Designing a nanobody against a lasso peptide biosynthesis B2 protein

The target is the lasso peptide biosynthesis B2 protein from Sphingorhabdus sp., or possibly one domain of it. Its site spans helices, strands and loops, and mixes hydrophobic side chains with polar and charged ones.

Target sequence: MCVLRDRVRKGKRGIHFLLLGAELCVQLGKAAWTVRFVPFKDYGRQLKDIADSNPPPLQLARDIRRIVNLVSPILPERSNCLICGIAAKRMFARRGYGSELSFGVDPAATPMVAHAWLVAASIVVTGKSGRAKFSEVVRL

Starting binder, a nanobody of 116 residues: QVQLVESGGGLVQPRGSLRLSCAASGFPGFIFYRSWYRQAPGKEREMVSTIFLYPDIINYSDSVKGRFTISRDNAKNTVYLHMNSLKPEDTAVYYCNASYLNYSPWGQGTQVTVSS

This is the structural model for those sequences.
Amino acid sequence: MCVLRDRVRKGKRGIHFLLLGAELCVQLGKAAWTVRFVPFKDYGRQLKDIADSNPPPLQLARDIRRIVNLVSPILPERSNCLICGIAAKRMFARRGYGSELSFGVDPAATPMVAHAWLVAASIVVTGKSGRAKFSEVVRL
Amino acid sequence: QVQLVESGGGLVQPRGSLRLSCAASGFPGFIFYRSWYRQAPGKEREMVSTIFLYPDIINYSDSVKGRFTISRDNAKNTVYLHMNSLKPEDTAVYYCNASYLNYSPWGQGTQVTVSS
Repeated sequence: MCVLRDRVRKGKRGIHFLLLGAELCVQLGKAAWTVRFVPFKDYGRQLKDIADSNPPPLQLARDIRRIVNLVSPILPERSNCLICGIAAKRMFARRGYGSELSFGVDPAATPMVAHAWLVAASIVVTGKSGRAKFSEVVRL
Repeated sequence: QVQLVESGGGLVQPRGSLRLSCAASGFPGFIFYRSWYRQAPGKEREMVSTIFLYPDIINYSDSVKGRFTISRDNAKNTVYLHMNSLKPEDTAVYYCNASYLNYSPWGQGTQVTVSS
């Protein structure tokens, strides 16, 4: 019977998402502290150094994106894109995978509005909202 | 309670110099994009200079290139606009701006007047 095997597989996926969610919450706290108290030149270099690793499996990138999308609406809007980007990038790095944190501007806006987003396995994992209007200026 | 406070404006003779300051406070994290704009009477607000932080990527409008320099002090969360070789056409209210996600507040502005 396939039903029991499906229930065990769903149970393992449920535990996987719980563990990713707990890890994300820890990494968000660490990222918020980092952004608040550590000079950008110090943590920006650290983030850039890990960018050259191999990309993660697509399913892992999708799973982390899903958890970020569940959590991001409850974060302060003004800190969301950078803190989420750093947290997710560190989650990939802890597993030996690279990802790219980008910063860009909306050239049509006055004043020009800046945004940050993370790309892993060729998908946007954090900061997707409104991304299409932003032109990339810096990549880490 | 996000706040941007400009200072350093004033009356100056042509070919004179001023340094404007913009201190930021109340932001929940690091602001990686800062800018200066100005608005002369009867004109639209225009970009003067922008800076991304780390690595510093700086842009100037053509009207101020070679005369103005933007810089920053991350410890004070402050950006500066060093204005040299000032001309009467530089007379305007100067506004600083900080971009943080979808939020880009303006400061109150500081008047720069270059006498003829």

Residues are numbered sequentially along each chain, with no antibody scheme, and CDR1 to CDR3 are the binder's variable loops. Every structure and every verdict on binding here comes from computation, not measurement. Each step mutates the parent sequence, meaning the best design so far.

1. Problem: Binder phenylalanine 32 goes to glutamine, leucine 53 to isoleucine and leucine 101 to phenylalanine. Phe32 in CDR1 rests on target Leu82, Phe103, Ala114 and His115. Leu53 in CDR2 has no lasting contact, and Leu101 in CDR3 meets target Arg78, Ser79 and Cys81. Is this a worse binder than the parent sequence? Solution: No, it is predicted to bind about the same, and the mutations are not kept. Its placement on the target is uncertain, and opposing effects may cancel.

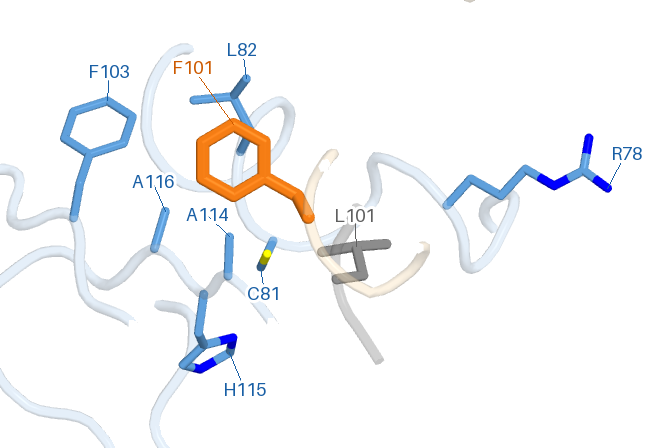
Leucine 101 to phenylalanine, with the old side chain gray, the new one orange, and target residues including Arg78, Cys81 and Leu82 blue. These views use one predicted model apiece and draw its polar contacts as dashes; some don't hold up in repeat predictions, and the text doesn't count them.

2. Problem: Binder phenylalanine 32 goes to threonine, removing the ring from beside target Leu82 and Phe103. Is binding up, down or flat? Solution: Down, in the prediction, so the parent sequence stands. No reliable structure emerges, but threonine may cover too little of this hydrophobic patch.

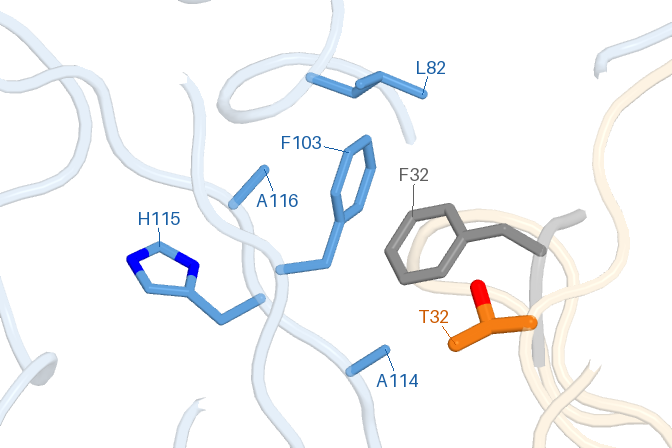
Phenylalanine 32 to threonine, beside target Leu82, Phe103 and Ala114.

3. Problem: Binder phenylalanines 30 and 32 both go to methionine, and leucine 101 to tyrosine. Phe30 in CDR1 touches target Phe40, Phe32 lies on the patch around target Phe103, and Leu101 sits by target Arg78. Does this variant bind less well than the parent sequence? Solution: Yes, it is predicted to bind less well and is dropped. Its contacts are unresolved. Trading two rigid rings for flexible chains may be costly, though the tyrosine could also be responsible.

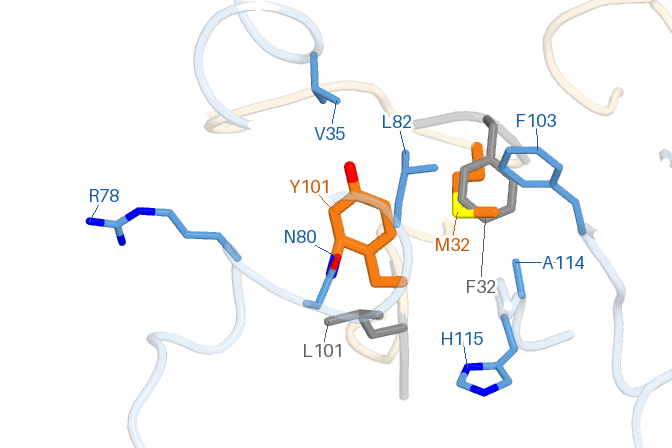
Leucine 101 to tyrosine and phenylalanine 32 to methionine, near target Arg78, Leu82 and Phe103.

4. Problem: Binder phenylalanine 52 and tyrosine 54 both go to leucine, and serine 99 to glutamine. In CDR2, Phe52 covers target Val105, Val137 and Val138, while Tyr54 meets target Phe40 and Lys41. Ser99 in CDR3 hydrogen-bonds to the backbone of target Ala114. Does this hurt or help? Solution: It hurts predicted binding and is discarded. With no dependable model of the complex, lost aromatic surface and a disturbed hydrogen bond are both possible causes.

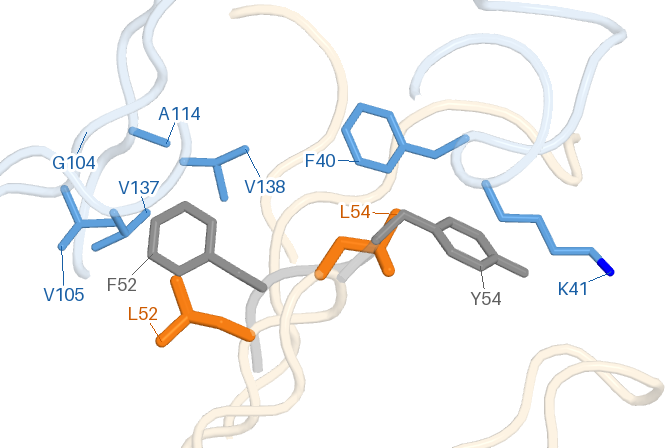
Tyrosine 54 and phenylalanine 52 to leucine, near target Phe40, Lys41, Val105 and Val137.

5. Problem: Binder phenylalanine 32 goes to tyrosine, adding a hydroxyl to the ring that touches target Leu82, Phe103 and Ala114. Is the binder worse for it? Solution: Yes, it is predicted to bind worse, and phenylalanine stays. The new ring cannot be placed with confidence, but its hydroxyl may be crowded or lack a hydrogen-bond partner.

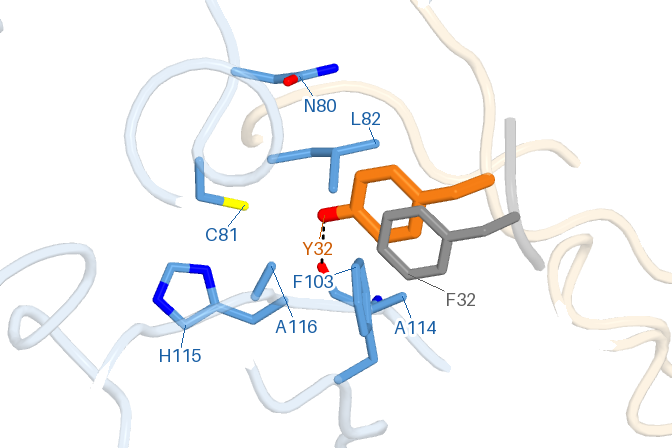
Phenylalanine 32 to tyrosine, beside target Cys81, Leu82 and Phe103.

6. Problem: Binder phenylalanine 52 goes to histidine, leucine 53 to isoleucine and tyrosine 103 to leucine. Phe52 lies on the target's valine cluster, Leu53 has no regular partner, and Tyr103 in CDR3 leans on target Arg78. Is binding up, down or flat? Solution: Computed binding is down, and nothing carries forward. Histidine may be too polar for the valines, but the geometry is unsettled and no mutation can be blamed alone.

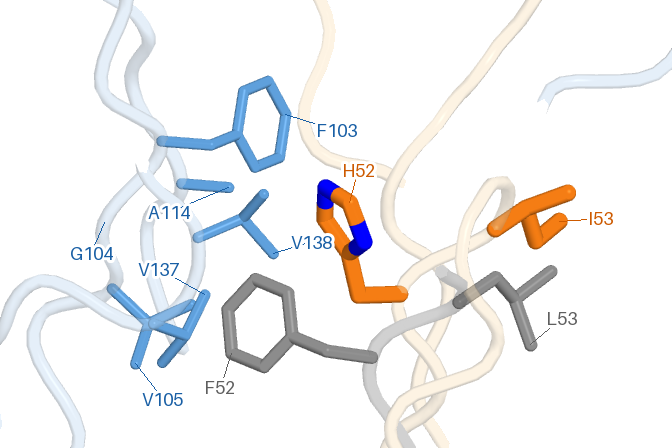
Phenylalanine 52 to histidine and leucine 53 to isoleucine, near target Val105, Val137 and Val138.

7. Problem: Binder leucine 53, which makes no consistent target contact, goes to arginine. Does the variant bind less well? Solution: Yes, less well by prediction, so leucine remains. The contacts do not explain this, and the variant gives no trustworthy structure. A charge may be unwelcome among the hydrophobic contacts of CDR2.

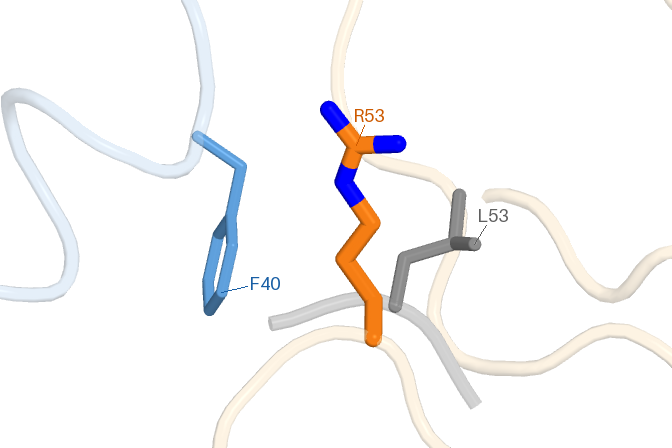
Leucine 53 to arginine, with target Phe40.

8. Problem: Binder tyrosine 33, which sits in CDR1 against target Val105, Met112 and Ala114, goes to aspartate. Does this hurt or help? Solution: It hurts computed binding and is not kept. The new contacts are uncertain, but a short, charged side chain probably covers these nonpolar residues poorly and is costly to pull out of water.

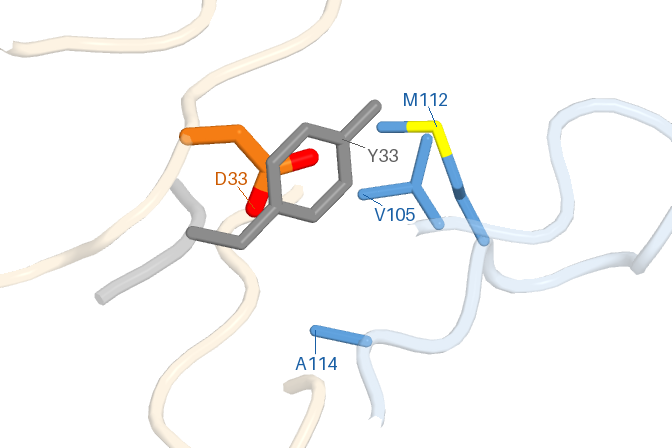
Tyrosine 33 to aspartate, beside target Val105, Met112 and Ala114.

9. Problem: Binder phenylalanine 32, still on target Leu82, Phe103, Ala114 and His115, goes to isoleucine. Is this a worse binder? Solution: No, predicted binding is about the same, and the parent sequence stays. Ile32 retains target Phe103 and Ala114, while binder Ser104 picks up target Pro111. A branched hydrocarbon can apparently stand in for the ring, perhaps helped by that added contact.

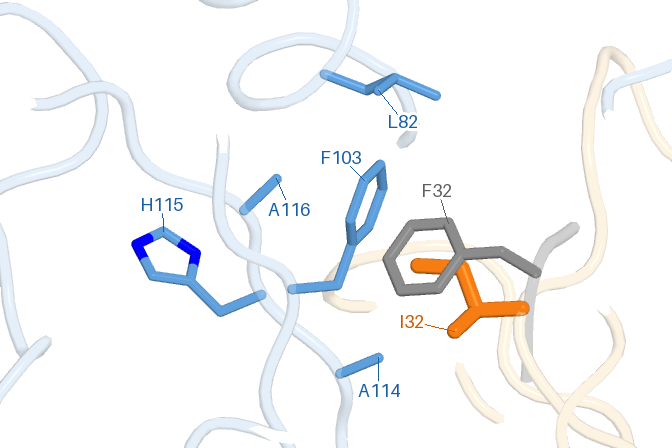
Phenylalanine 32 to isoleucine, beside target Leu82, Phe103 and Ala114.

10. Problem: Binder leucine 101, which touches target Arg78, Ser79 and Cys81, goes to tryptophan. Is binding up, down or flat? Solution: Predicted binding is up, and this becomes the parent sequence. On the target, Trp101 leaves Arg78, keeps Ser79 and Cys81, and reaches Leu82, Phe103, Ala114, His115 and Ala116. Its backbone also hydrogen-bonds to that of target Ala114. The broad indole ring probably fills space that leucine cannot.

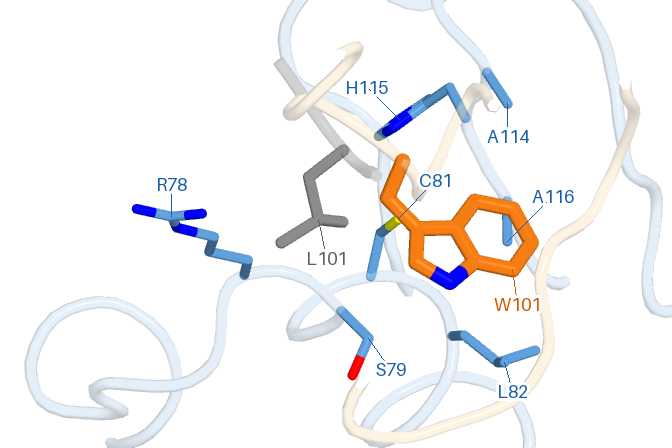
Leucine 101 to tryptophan, among target Ser79, Cys81, Leu82 and Ala114.

11. Problem: Binder tyrosine 33 goes to phenylalanine. Tyr33 now touches target Val105 and Met112 and hydrogen-bonds to the latter's backbone. Does the variant bind less well? Solution: No, it is predicted to bind far better and becomes the parent sequence. The hydrogen bond goes, but Phe33 lies against target Val105, Met112, Val113 and Ala114. Without the hydroxyl, the ring seems to settle more fully onto this nonpolar surface.

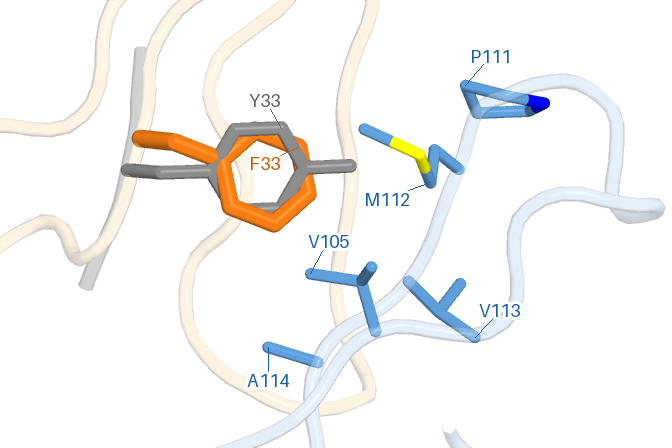
Tyrosine 33 to phenylalanine, beside target Val105, Met112, Val113 and Ala114.

12. Problem: Binder serine 99, hydrogen-bonded to the backbone of target Ala114, goes to asparagine. Does this hurt or help? Solution: Neither, by prediction, so serine stays. Asn99 only grazes target Met112, Val113 and Ala114. Binder Trp101 and Ser104 lose hydrogen bonds to the target backbone, and Phe33 parts from target Ala114. New contacts, from binder Tyr37 to target Thr110 and binder Asn102 to target Glu77, may compensate.

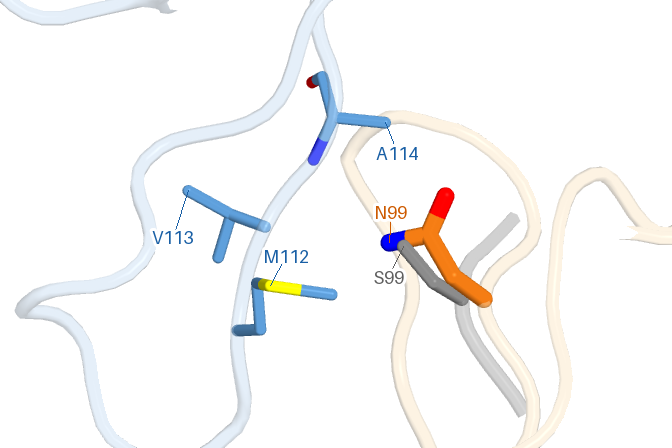
Serine 99 to asparagine, near target Met112, Val113 and Ala114.

13. Problem: Binder phenylalanine 33 goes to leucine, asparagine 97 to tryptophan and tryptophan 101 to isoleucine. Phe33 covers the surface around target Met112, Asn97 in CDR3 touches target Pro111, and Trp101 bridges target Leu82 and Ala114. Is the binder worse afterward? Solution: Yes, it is predicted to bind far worse and is dropped. No clear binding geometry results. Removing two favorable rings is a likely cause, although the bulk of Trp97 may contribute.

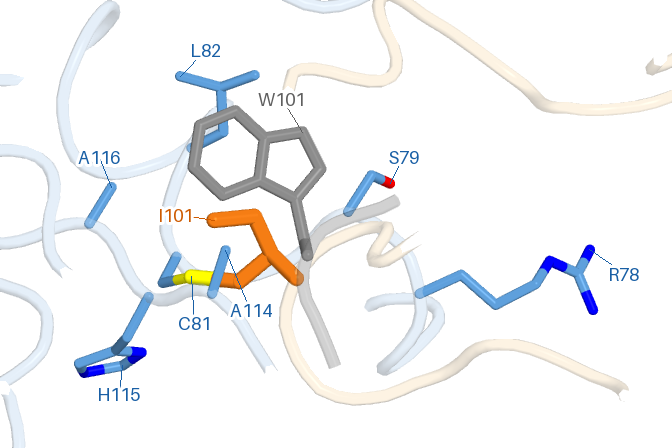
Tryptophan 101 to isoleucine, among target Ser79, Cys81, Leu82 and Ala114.

14. Problem: Binder glycine 29 goes to lysine, phenylalanine 52 to tyrosine and tyrosine 54 to leucine. Gly29 in CDR1 just brushes target Val35. Phe52 now meets target Val105 and Val137, and Tyr54 meets target Phe40 and Val138. Is binding up, down or flat? Solution: Modelled binding is up, and all three mutations enter the parent sequence. Lys29 forms backbone hydrogen bonds with target Val35 and Arg36 and lies along target Arg36, Phe37 and Val38. Binder Phe30 also bonds to the backbone of target Val35. Tyr52 touches target Met112 and Val137, and Leu54 keeps target Val138, while some contacts with target Pro111 disappear. The backbone pairing of CDR1 may explain the gain, but no mutation is tested alone.

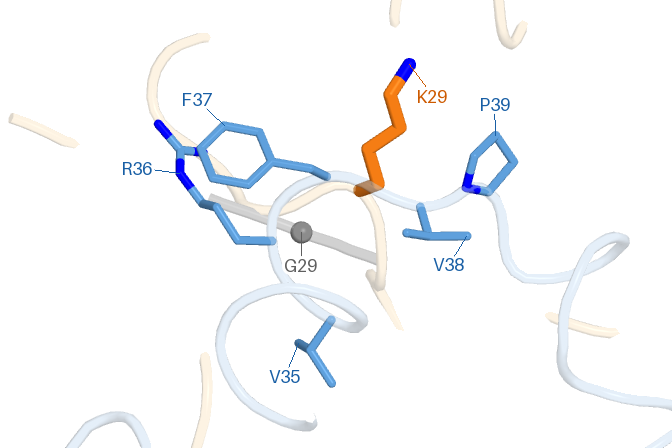
Glycine 29 to lysine, alongside target Val35, Arg36, Phe37 and Val38.

15. Problem: Binder phenylalanine 30 goes to leucine, isoleucine 57 to lysine and tyrosine 100 to serine. Phe30 now nestles among target Val35, Phe40, Leu82 and Phe103. Ile57 in CDR2 touches target Val137, and Tyr100 in CDR3 rests on target Arg78. Does this variant bind less well? Solution: Yes, it is expected to bind less well and is set aside. Leu30 keeps only target Val35, Lys57 finds no stable partner, and Ser100 hardly reaches target Arg78. Binder Lys29 also loses its backbone bonds. Together these losses probably outweigh the new contacts that binder Phe32 and Leu54 make with target Phe40.

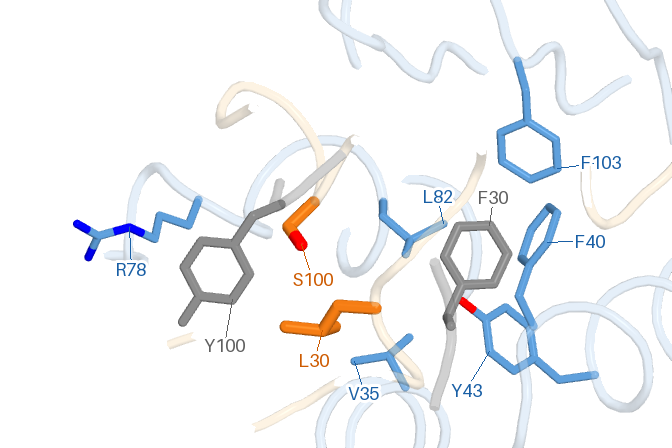
Phenylalanine 30 to leucine and tyrosine 100 to serine, near target Val35, Phe40 and Arg78.

16. Problem: Binder leucine 53, which by now touches target Phe40, goes to tyrosine. Does this hurt or help? Solution: Neither, as computed, and the parent sequence stands. Tyr53 makes no persistent contact, but binder Leu54 reaches target Phe40 and Leu140, and binder Tyr52 gains target Val105. Binder Trp101 loses touch with target Val35. The gains and losses seem to balance.

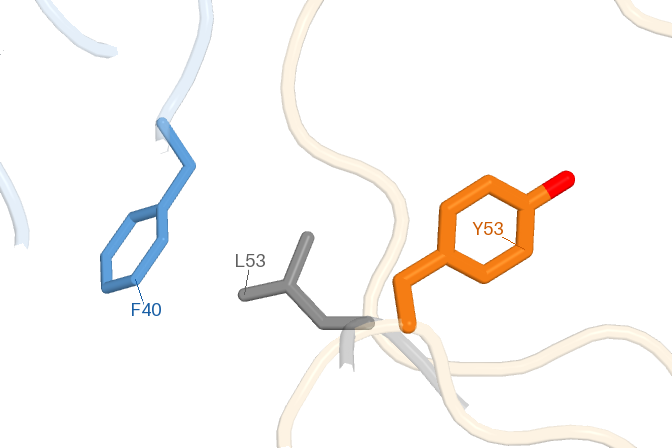
Leucine 53 to tyrosine, with target Phe40.

The best design comes from step 14 and is predicted to bind far better than the start, with a confidently modelled interface. It carries glycine 29 to lysine, tyrosine 33 to phenylalanine, phenylalanine 52 to tyrosine, tyrosine 54 to leucine and leucine 101 to tryptophan.

Final sequence: QVQLVESGGGLVQPRGSLRLSCAASGFPKFIFFRSWYRQAPGKEREMVSTIYLLPDIINYSDSVKGRFTISRDNAKNTVYLHMNSLKPEDTAVYYCNASYWNYSPWGQGTQVTVSS

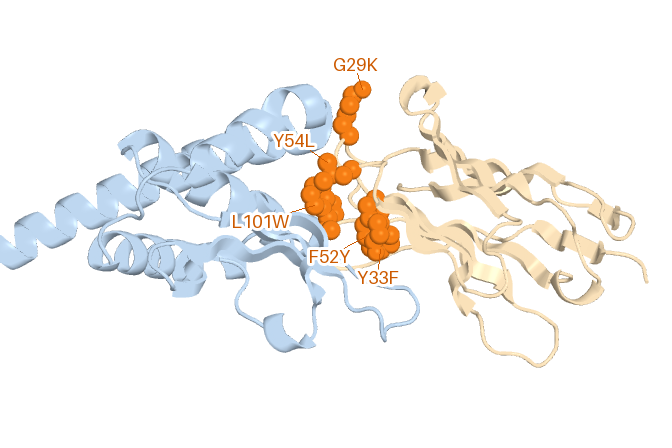
The whole final complex, with the target pale blue, the binder pale orange, and side chains that differ from the start as orange spheres.

Against this target, the predictions most clearly favor two aromatic side chains, each supported by a single mutation. Phenylalanine at binder position 33 covers target Val105 and Met112 through Ala114. Tryptophan at 101 shifts its contacts as the design changes and finally rests on target Val35, Arg78, Ser79, Leu82 and Ile83. Nearby, position 32 does best, among single changes, with a purely hydrocarbon side chain, phenylalanine or isoleucine.

On the weaker evidence of combined mutations, the predictions favor binder Lys29 and Phe30 pairing with the target backbone around Val35. They also favor binder Tyr52, Leu54 and Ile57 over target Val137 and Val138, and binder Tyr100 against target Arg78. They argue against threonine or tyrosine at binder position 32, aspartate at 33 and arginine at 53, and against replacing several interface rings at once with smaller or more flexible side chains.